Side-chain swaps in a nanobody designed against an archaeal PadR protein

A tyrosine on one of the target's helices, flanked by aliphatic residues and close to a glycine-rich loop, marked the site studied here. The target was a PadR N-terminal domain-containing transcription regulator from a Candidatus Bathyarchaeota archaeon, and the binder was a nanobody. All structures and binding effects described here were computed, not measured.

Target sequence: MGNVRASTSLVSDVVRGVERRILNHFMDLLIMSALYSYGGQISGYDVIKYLQLKYHFLPSSGTVYSCLYSMEREGLLRGEQNGRKRIYALTQHGAETARAILNGKDRILNFVAMILPEKRL

Starting binder: QVQLQESGGGLVQAGGSLRVSCAASGRTSSIYAMAWFRQAPGKEREFLAAMNRNGRTNYGDSVRGRFTISRDYAKNSVDLQLDGLRPEDTAVYYCAALVSGFFDDNEELYDYWGQGTQVTVSS

The two are predicted to dock like this:
């Protein structure tokens, strides 16, 4: 293993791992902000498809369905049966929450930057 | 379960106008949004416009201001008014329907497609 090749591969692998963690743990924010900004109504399959197409990320089905269930229980989404699929739409509370998140985007980004210390001494 | 049929294509001179229409049949109550795309020979399919069932619209950058999507309640159709036509607008125009998904311009998200209608713009 060459040090240059291993060092470049290590950085890329680590950053990709962080990106996947963000997508998994911010999935509710992603769903809310996308529905608020663009509109739509979604099934769990639609979330999986969207993440694959847009981010080249394959989430587990269990993670997606658990997220949707949790969001519905919190009153952020409302689900209705449409044939064999449960289809979710943003509630008024979900829209308000998404708007607050988007209005606070700079504060959220600054917080992430703060917890990633700079190399300076 | 949803079928889409486009109509209104044809030959028109540059600078002219044309209206294309999309009629949906089958389980139409399940449709969240309708969209128009086009594809010229040898080119990738291009998003033109979309309208959801609440009347919210999206437009592709290349056609903004020239094309208008609307619902024709008398014909029970979703129409695209094509104004200021140019020879480069020559293409097959496709209607698409979204039953579920994010309301987006990505063609891969659309569930049902029509056969298309040819629009030809002569110089």
């Amino acid at each position: 293993m060459g040090n240059v090749r291993a060092s470049t591969s290590l950085v890329s692998d680590v950053v990709r791992g962080v990106e996947r963690r963000i997508l998994n743990h911010f999935m509710d924010l992603l769903i809310m902000s996308a529905l608020y900004s663009y509109g739509g109504q979604i099934s769990g399959y639609d979330v999986i498809k969207y993440l694959q197409l847009k981010y080249h990320f394959l989430p587990s089905s269990g993670t997606v369905y658990s997220c949707l269930y949790s969001m519905e229980r919190e009153g952020l989404l409302r689900g209705e049966q449409n044939g064999r699929k449960r289809i979710y739409a943003l509630t008024q509370h979900g829209a308000e929450t998404a708007r607050a998140i988007l209005n606070g985007k700079d504060r959220i980004l600054n917080f992430v930057a703060m917890i990633l210390p700079e190399k300076r001494l | 379960q949803v079928q889409l049929q486009e109509s209104g294509g044809g030959l028109v001179q540059a600078g002219g106008s044309l209206r294309v229409s999309c009629a949906a049949s089958g389980r139409t109550s399940s449709i969240y949004a309708m969209a128009w795309f086009r594809q010229a020979p040898g080119k990738e399919r291009e998003f033109l416009a979309a309208m959801n069932r609440n009347g919210r619209t999206n437009y592709g950058d290349s056609v903004r201001g020239r094309f208008t999507i609307s619902r024709d309640y008398a014909k029970n159709s979703v129409d695209l008014q094509l104004d200021g036509l140019r020879p480069e607008d020559t293409a097959v125009y496709y209607c698409a329907a979204l039953v579920s998904g994010f309301f987006d311009d990505n063609e891969e998200l659309y569930d049902y497609w029509g056969q298309g209608t040819q629009v030809t713009v002569s110089s």

Numbering ran sequentially along each chain, without an antibody scheme. The site comprised helical residues, including L35, Y38, D46, K49, L53 and that tyrosine, Y50, and a loop from G39 to S43. The binder met it mainly through CDR3, along with Y32 in CDR1 and R56 in CDR2. Every swap was made in the binder, and each candidate was compared with its parent sequence, the best design up to that point.

The first candidate carried F103W. In CDR3, F103 lay against target Y38 and G39 and shared a backbone hydrogen bond with G39. Predicted binding fell relative to the parent sequence. No reliable pose emerged, so poor accommodation of the larger ring was only a possible cause.

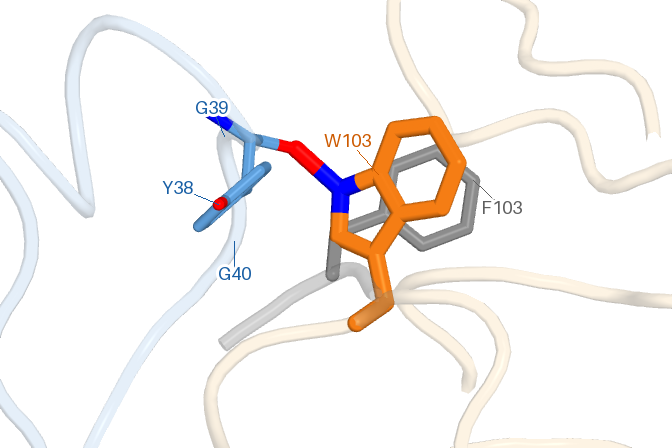
F103W beside target Y38, G39 and G40, with the old side chain gray, the new one orange and target residues blue. Dashes in these pictures mark polar contacts in a single prediction; only those that persist from model to model count as bonds in the text.

F102I replaced a CDR3 ring that sat among target A34, L35, I42 and Y50. This variant lost predicted affinity and could not be placed with confidence. Isoleucine is hydrophobic too, but its shorter, branched shape may have filled this nonpolar patch less well.

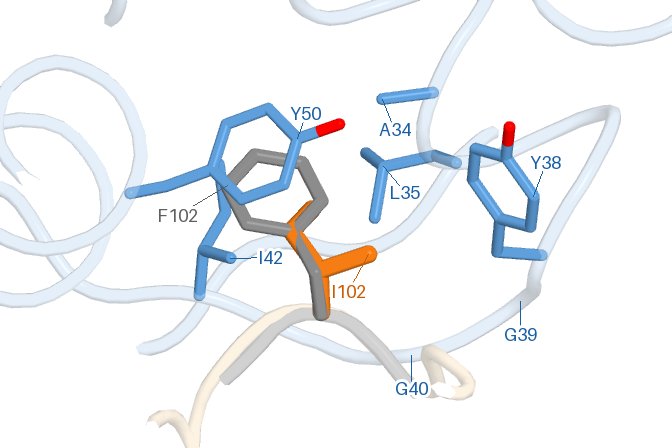
F102I near target A34, L35, I42 and Y50.

The next candidate combined F102I and F103W, altering the rings that faced the target's nonpolar patch and Y38. It was predicted to hold the target more loosely than the parent sequence. Its pose was uncertain, and neither swap appeared to compensate for the other.

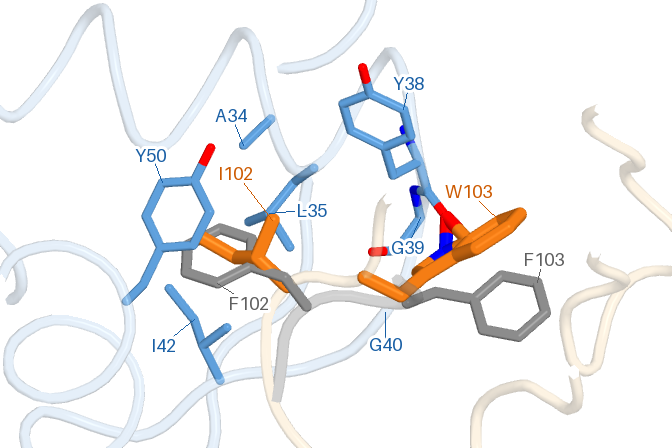
F102I and F103W near target L35, Y38, G39, I42 and Y50.

S100D and L109F came together in CDR3, where S100 hydrogen-bonded to target D46 and L109 touched target K49 and L53. The computed outcome was a loss, with no dependable pose. Two neighboring aspartates could have repelled each other, although the swaps were not separated.

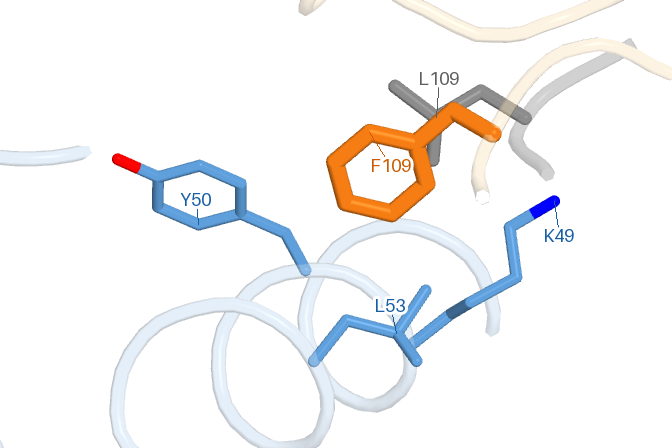
L109F near target K49, Y50 and L53.

N106L changed a CDR3 residue that had no persistent contact with the target. The swap improved predicted binding and entered the parent sequence. L106 rested on target L53 and K54, probably because leucine suits another leucine and the hydrocarbon stem of a lysine. Binder D104 also gained a hydrogen bond to target Y50, while binder G101 lost its bond to target D46.

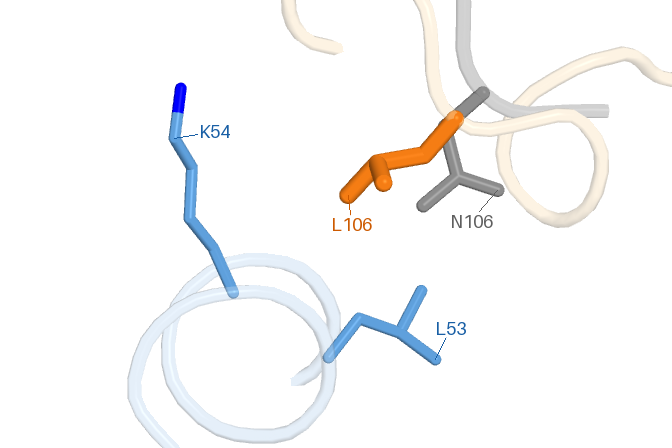
N106L beside target L53 and K54.

R56H was paired with L109W. In the parent sequence, R56 touched target Y38 and L109 touched target Y50. The modelled interface was plausibly far more stable, and both swaps were carried forward. H56 made no lasting contact, whereas W109 spread across target D46, K49 and Y50. Binder V99 and G101 gained backbone hydrogen bonds to target Q41 and D46, respectively, and binder D104 moved from target Y50 to Y38. The broad indole may have covered the helix better, but this pairing could not apportion the credit.

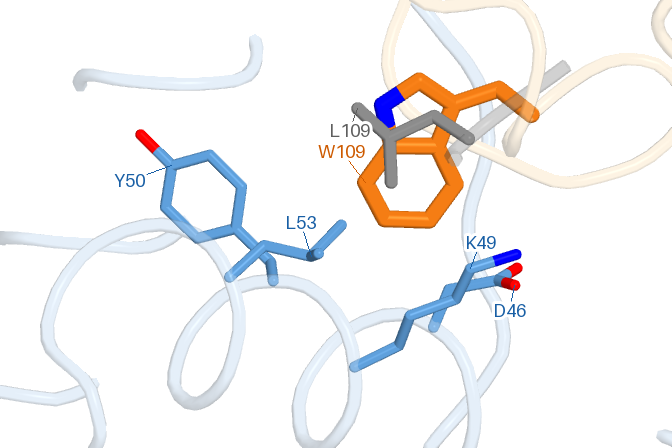
L109W beside target D46, K49, Y50 and L53.

H56R and F103W then changed the noncontacting histidine and the ring whose residue lay on, and hydrogen-bonded to, target G39. Predicted binding dropped sharply. R56 bonded to the backbone of target Y36, and W103 to that of Y38, but binder Y32 and V99 lost their hydrogen bonds to target G40 and Q41. The new contacts seemed a poor exchange for that grip on the loop.

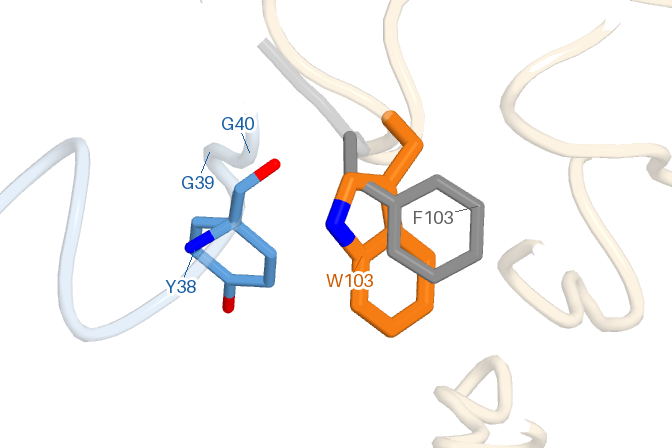
F103W beside target Y38, G39 and G40.

Another candidate combined F103W, at target G39, with W109L, at target D46, K49 and Y50. It lost much of its computed affinity. W103 touched Y38 without the backbone bond to G39, and L109 touched Y50 and L53. A new salt bridge from binder D104 to target K54 apparently could not offset the changes.

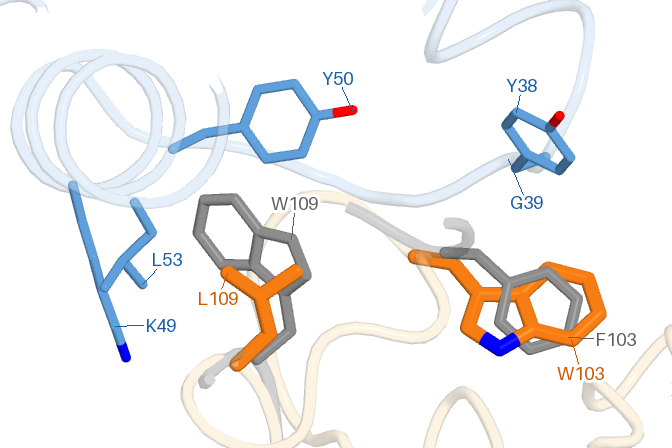
W109L and F103W near target Y38, G39, K49, Y50 and L53, with the old binder laid onto the new pose.

Y32N replaced the CDR1 tyrosine that lay against target G40 and Q41 and hydrogen-bonded to the G40 backbone. The binder was expected to hold on far more loosely than the parent sequence, and no trustworthy pose was found. Asparagine can form hydrogen bonds, but probably lacked the reach and flat surface needed here.

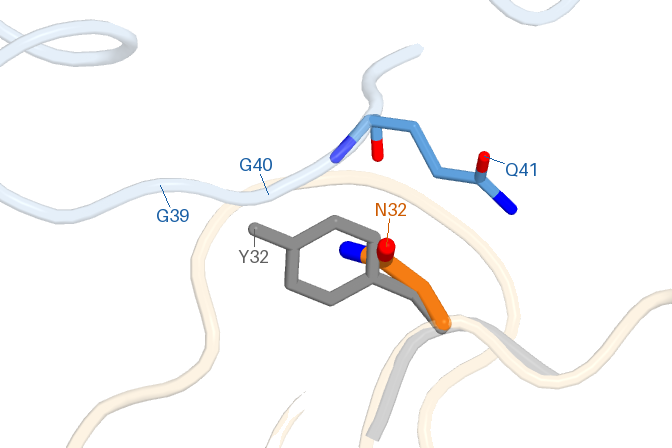
Y32N near target G39, G40 and Q41, with the variant laid onto the earlier design's pose.

Y32N was also combined with H56R, changing the tyrosine at target G40 and Q41 and a histidine without steady contacts. The predicted outcome was a large loss, with the pose unresolved. Restoring arginine evidently did not make up for removing the tyrosine.

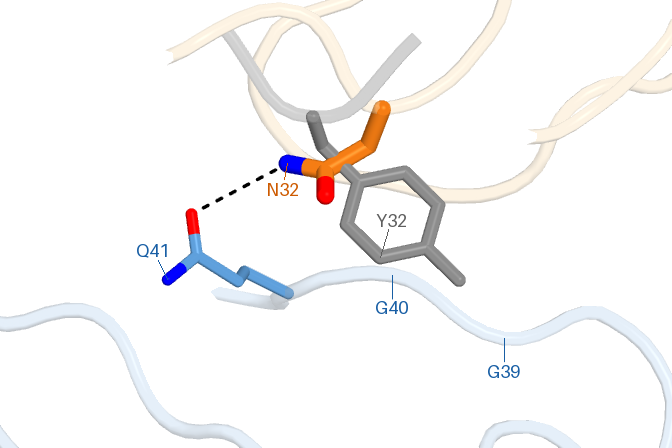
Y32N near target G39, G40 and Q41.

D104S and W109F shrank two CDR3 residues, the first touching target Y38 and the second target D46, K49 and Y50. Together they weakened predicted binding. S104 no longer made steady contact, while F109 kept the same partners as tryptophan. Either the lost contact or the smaller ring could have been responsible.

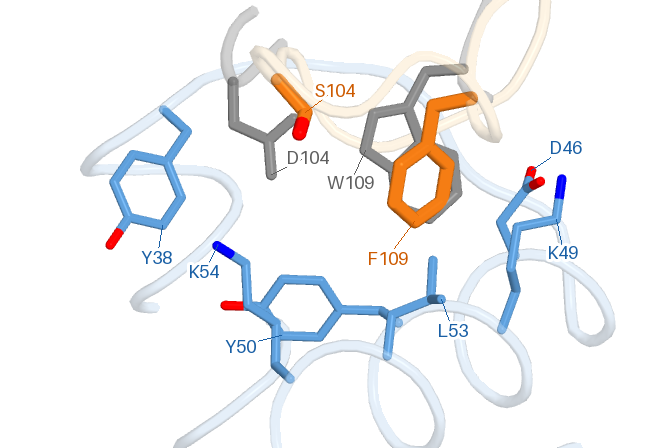
W109F and D104S near target Y38, D46, K49 and Y50.

S100W and D104L replaced the serine bonded to target D46 and the aspartate resting on target Y38. The computed interface was plausibly much less stable, and its geometry was uncertain. Tryptophan may have been too bulky for the serine's place, though a contribution from D104L could not be excluded.

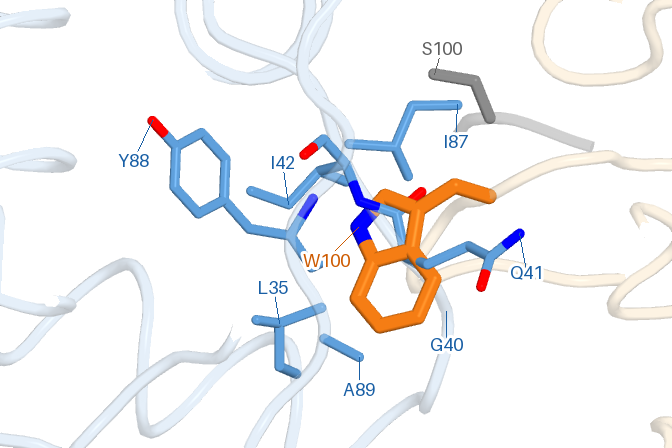
S100W near target L35, Q41, I42 and I87, with the variant laid onto the earlier design's pose.

W109L alone removed the indole lying across target D46, K49 and Y50. Predicted binding went down. L109 touched only Y50, binder V99 lost its bond to target Q41, and binder F102 shifted away from target L35. Because H56 was retained, this comparison isolated a benefit of tryptophan, probably its wider coverage of the helix.

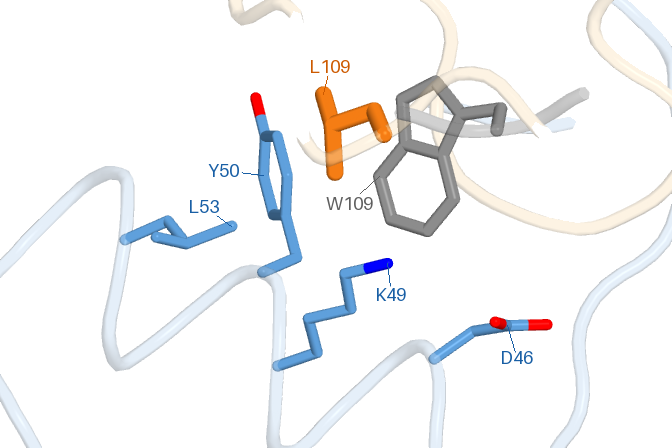
W109L beside target D46, K49, Y50 and L53.

F103W was next made alone in the current parent sequence, where F103 lay on target G39 and shared a backbone bond with it. The variant lost a great deal of predicted affinity. W103 kept both interactions and also touched target Y38, so the contacts did not explain the result. Every candidate carrying this swap had nevertheless fared worse than its parent sequence.

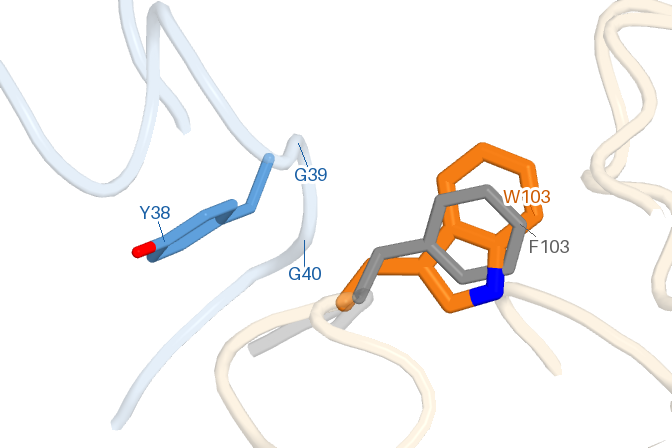
F103W beside target Y38, G39 and G40.

F102H and E108W altered the ring among target A34, L35, I42 and Y50 and the CDR3 glutamate whose backbone bonded to target K49. The modelled hold on the target was far looser, and no pose was convincing. Polar histidine may have suited the nonpolar patch poorly, but its effect was not separated from that of E108W.

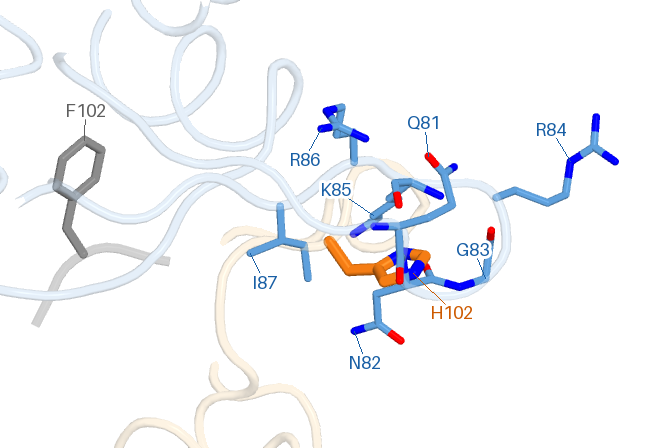
F102H with target residues Q81 through I87, the variant laid onto the earlier design's pose.

V99I and S100R changed adjacent CDR3 residues, of which V99 bonded through its backbone to target Q41 and S100 bonded to target D46. The computed outcome was a large loss, without a reliable placement. Arginine could in principle pair with D46, but it may have been too long here, and V99I may also have contributed.

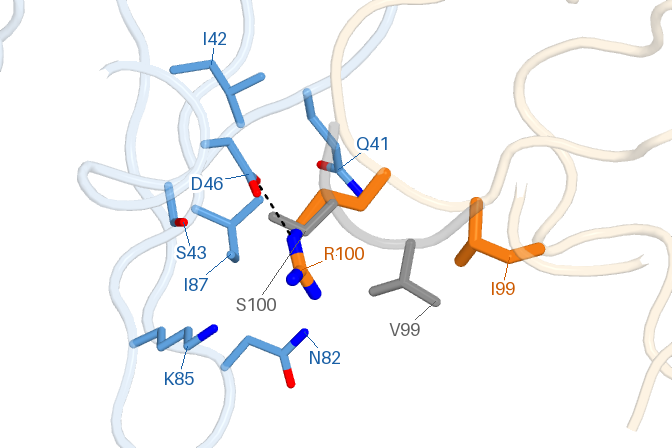
S100R and V99I near target Q41, S43, D46, K85 and I87.

S100G removed the side chain that hydrogen-bonded to target D46. It greatly weakened predicted binding and left the pose in doubt. Since glycine adds no bulk, the likely cause was the missing hydroxyl or a more flexible CDR3. Loss of the serine's bond would also fit the results for aspartate, tryptophan and arginine at this position.

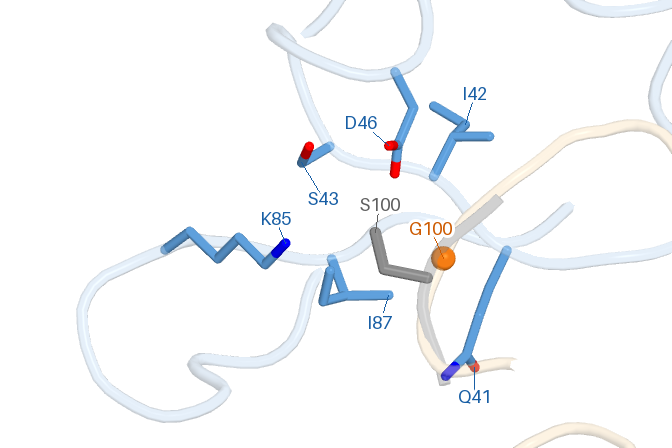
S100G near target Q41, S43, D46 and I87.

The best design overall carried R56H, N106L and L109W. It was predicted to bind far better than the starting binder, with moderate confidence in the modelled interface.

Final binder: QVQLQESGGGLVQAGGSLRVSCAASGRTSSIYAMAWFRQAPGKEREFLAAMNRNGHTNYGDSVRGRFTISRDYAKNSVDLQLDGLRPEDTAVYYCAALVSGFFDDLEEWYDYWGQGTQVTVSS

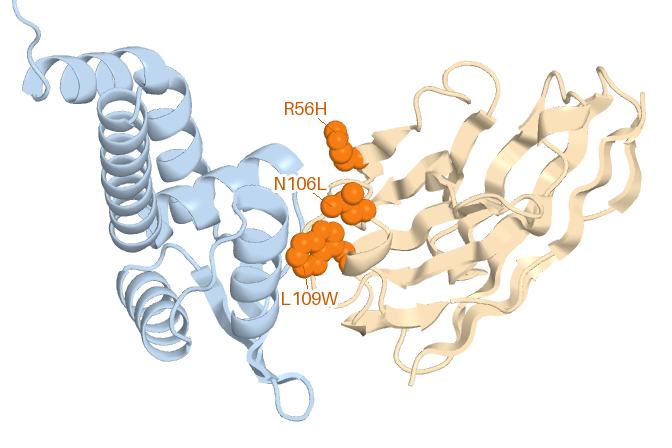
The final complex, with the target pale blue, the binder pale orange and the side chains that differ from the start as orange spheres.

The predictions favored a binder that gripped the target's G39 to Q41 loop with hydrogen bonds and covered the neighboring helices with aromatic rings. The loop was held by binder Y32 and by the backbones of binder S30, V99, G101 and F103. On the helices, the preferred arrangement was a small hydroxyl at binder position 100 for target D46, phenylalanine at 102 among target A34, L35, I42 and Y50, and tryptophan at 109 across target D46, K49 and Y50. Leucine was favored over asparagine at 106, although its contacts with target L53 and K54 were not evident in the final model. The separate roles of binder H56, D104 and E108 remained unsettled.

The predictions argued against shortening binder Y32 to asparagine, replacing S100, exchanging F102 for a branched or possibly a polar residue, enlarging F103 to tryptophan and shrinking W109 to leucine. Extra aromatic bulk was favored on the helix bearing target Y50, but not beside target G39.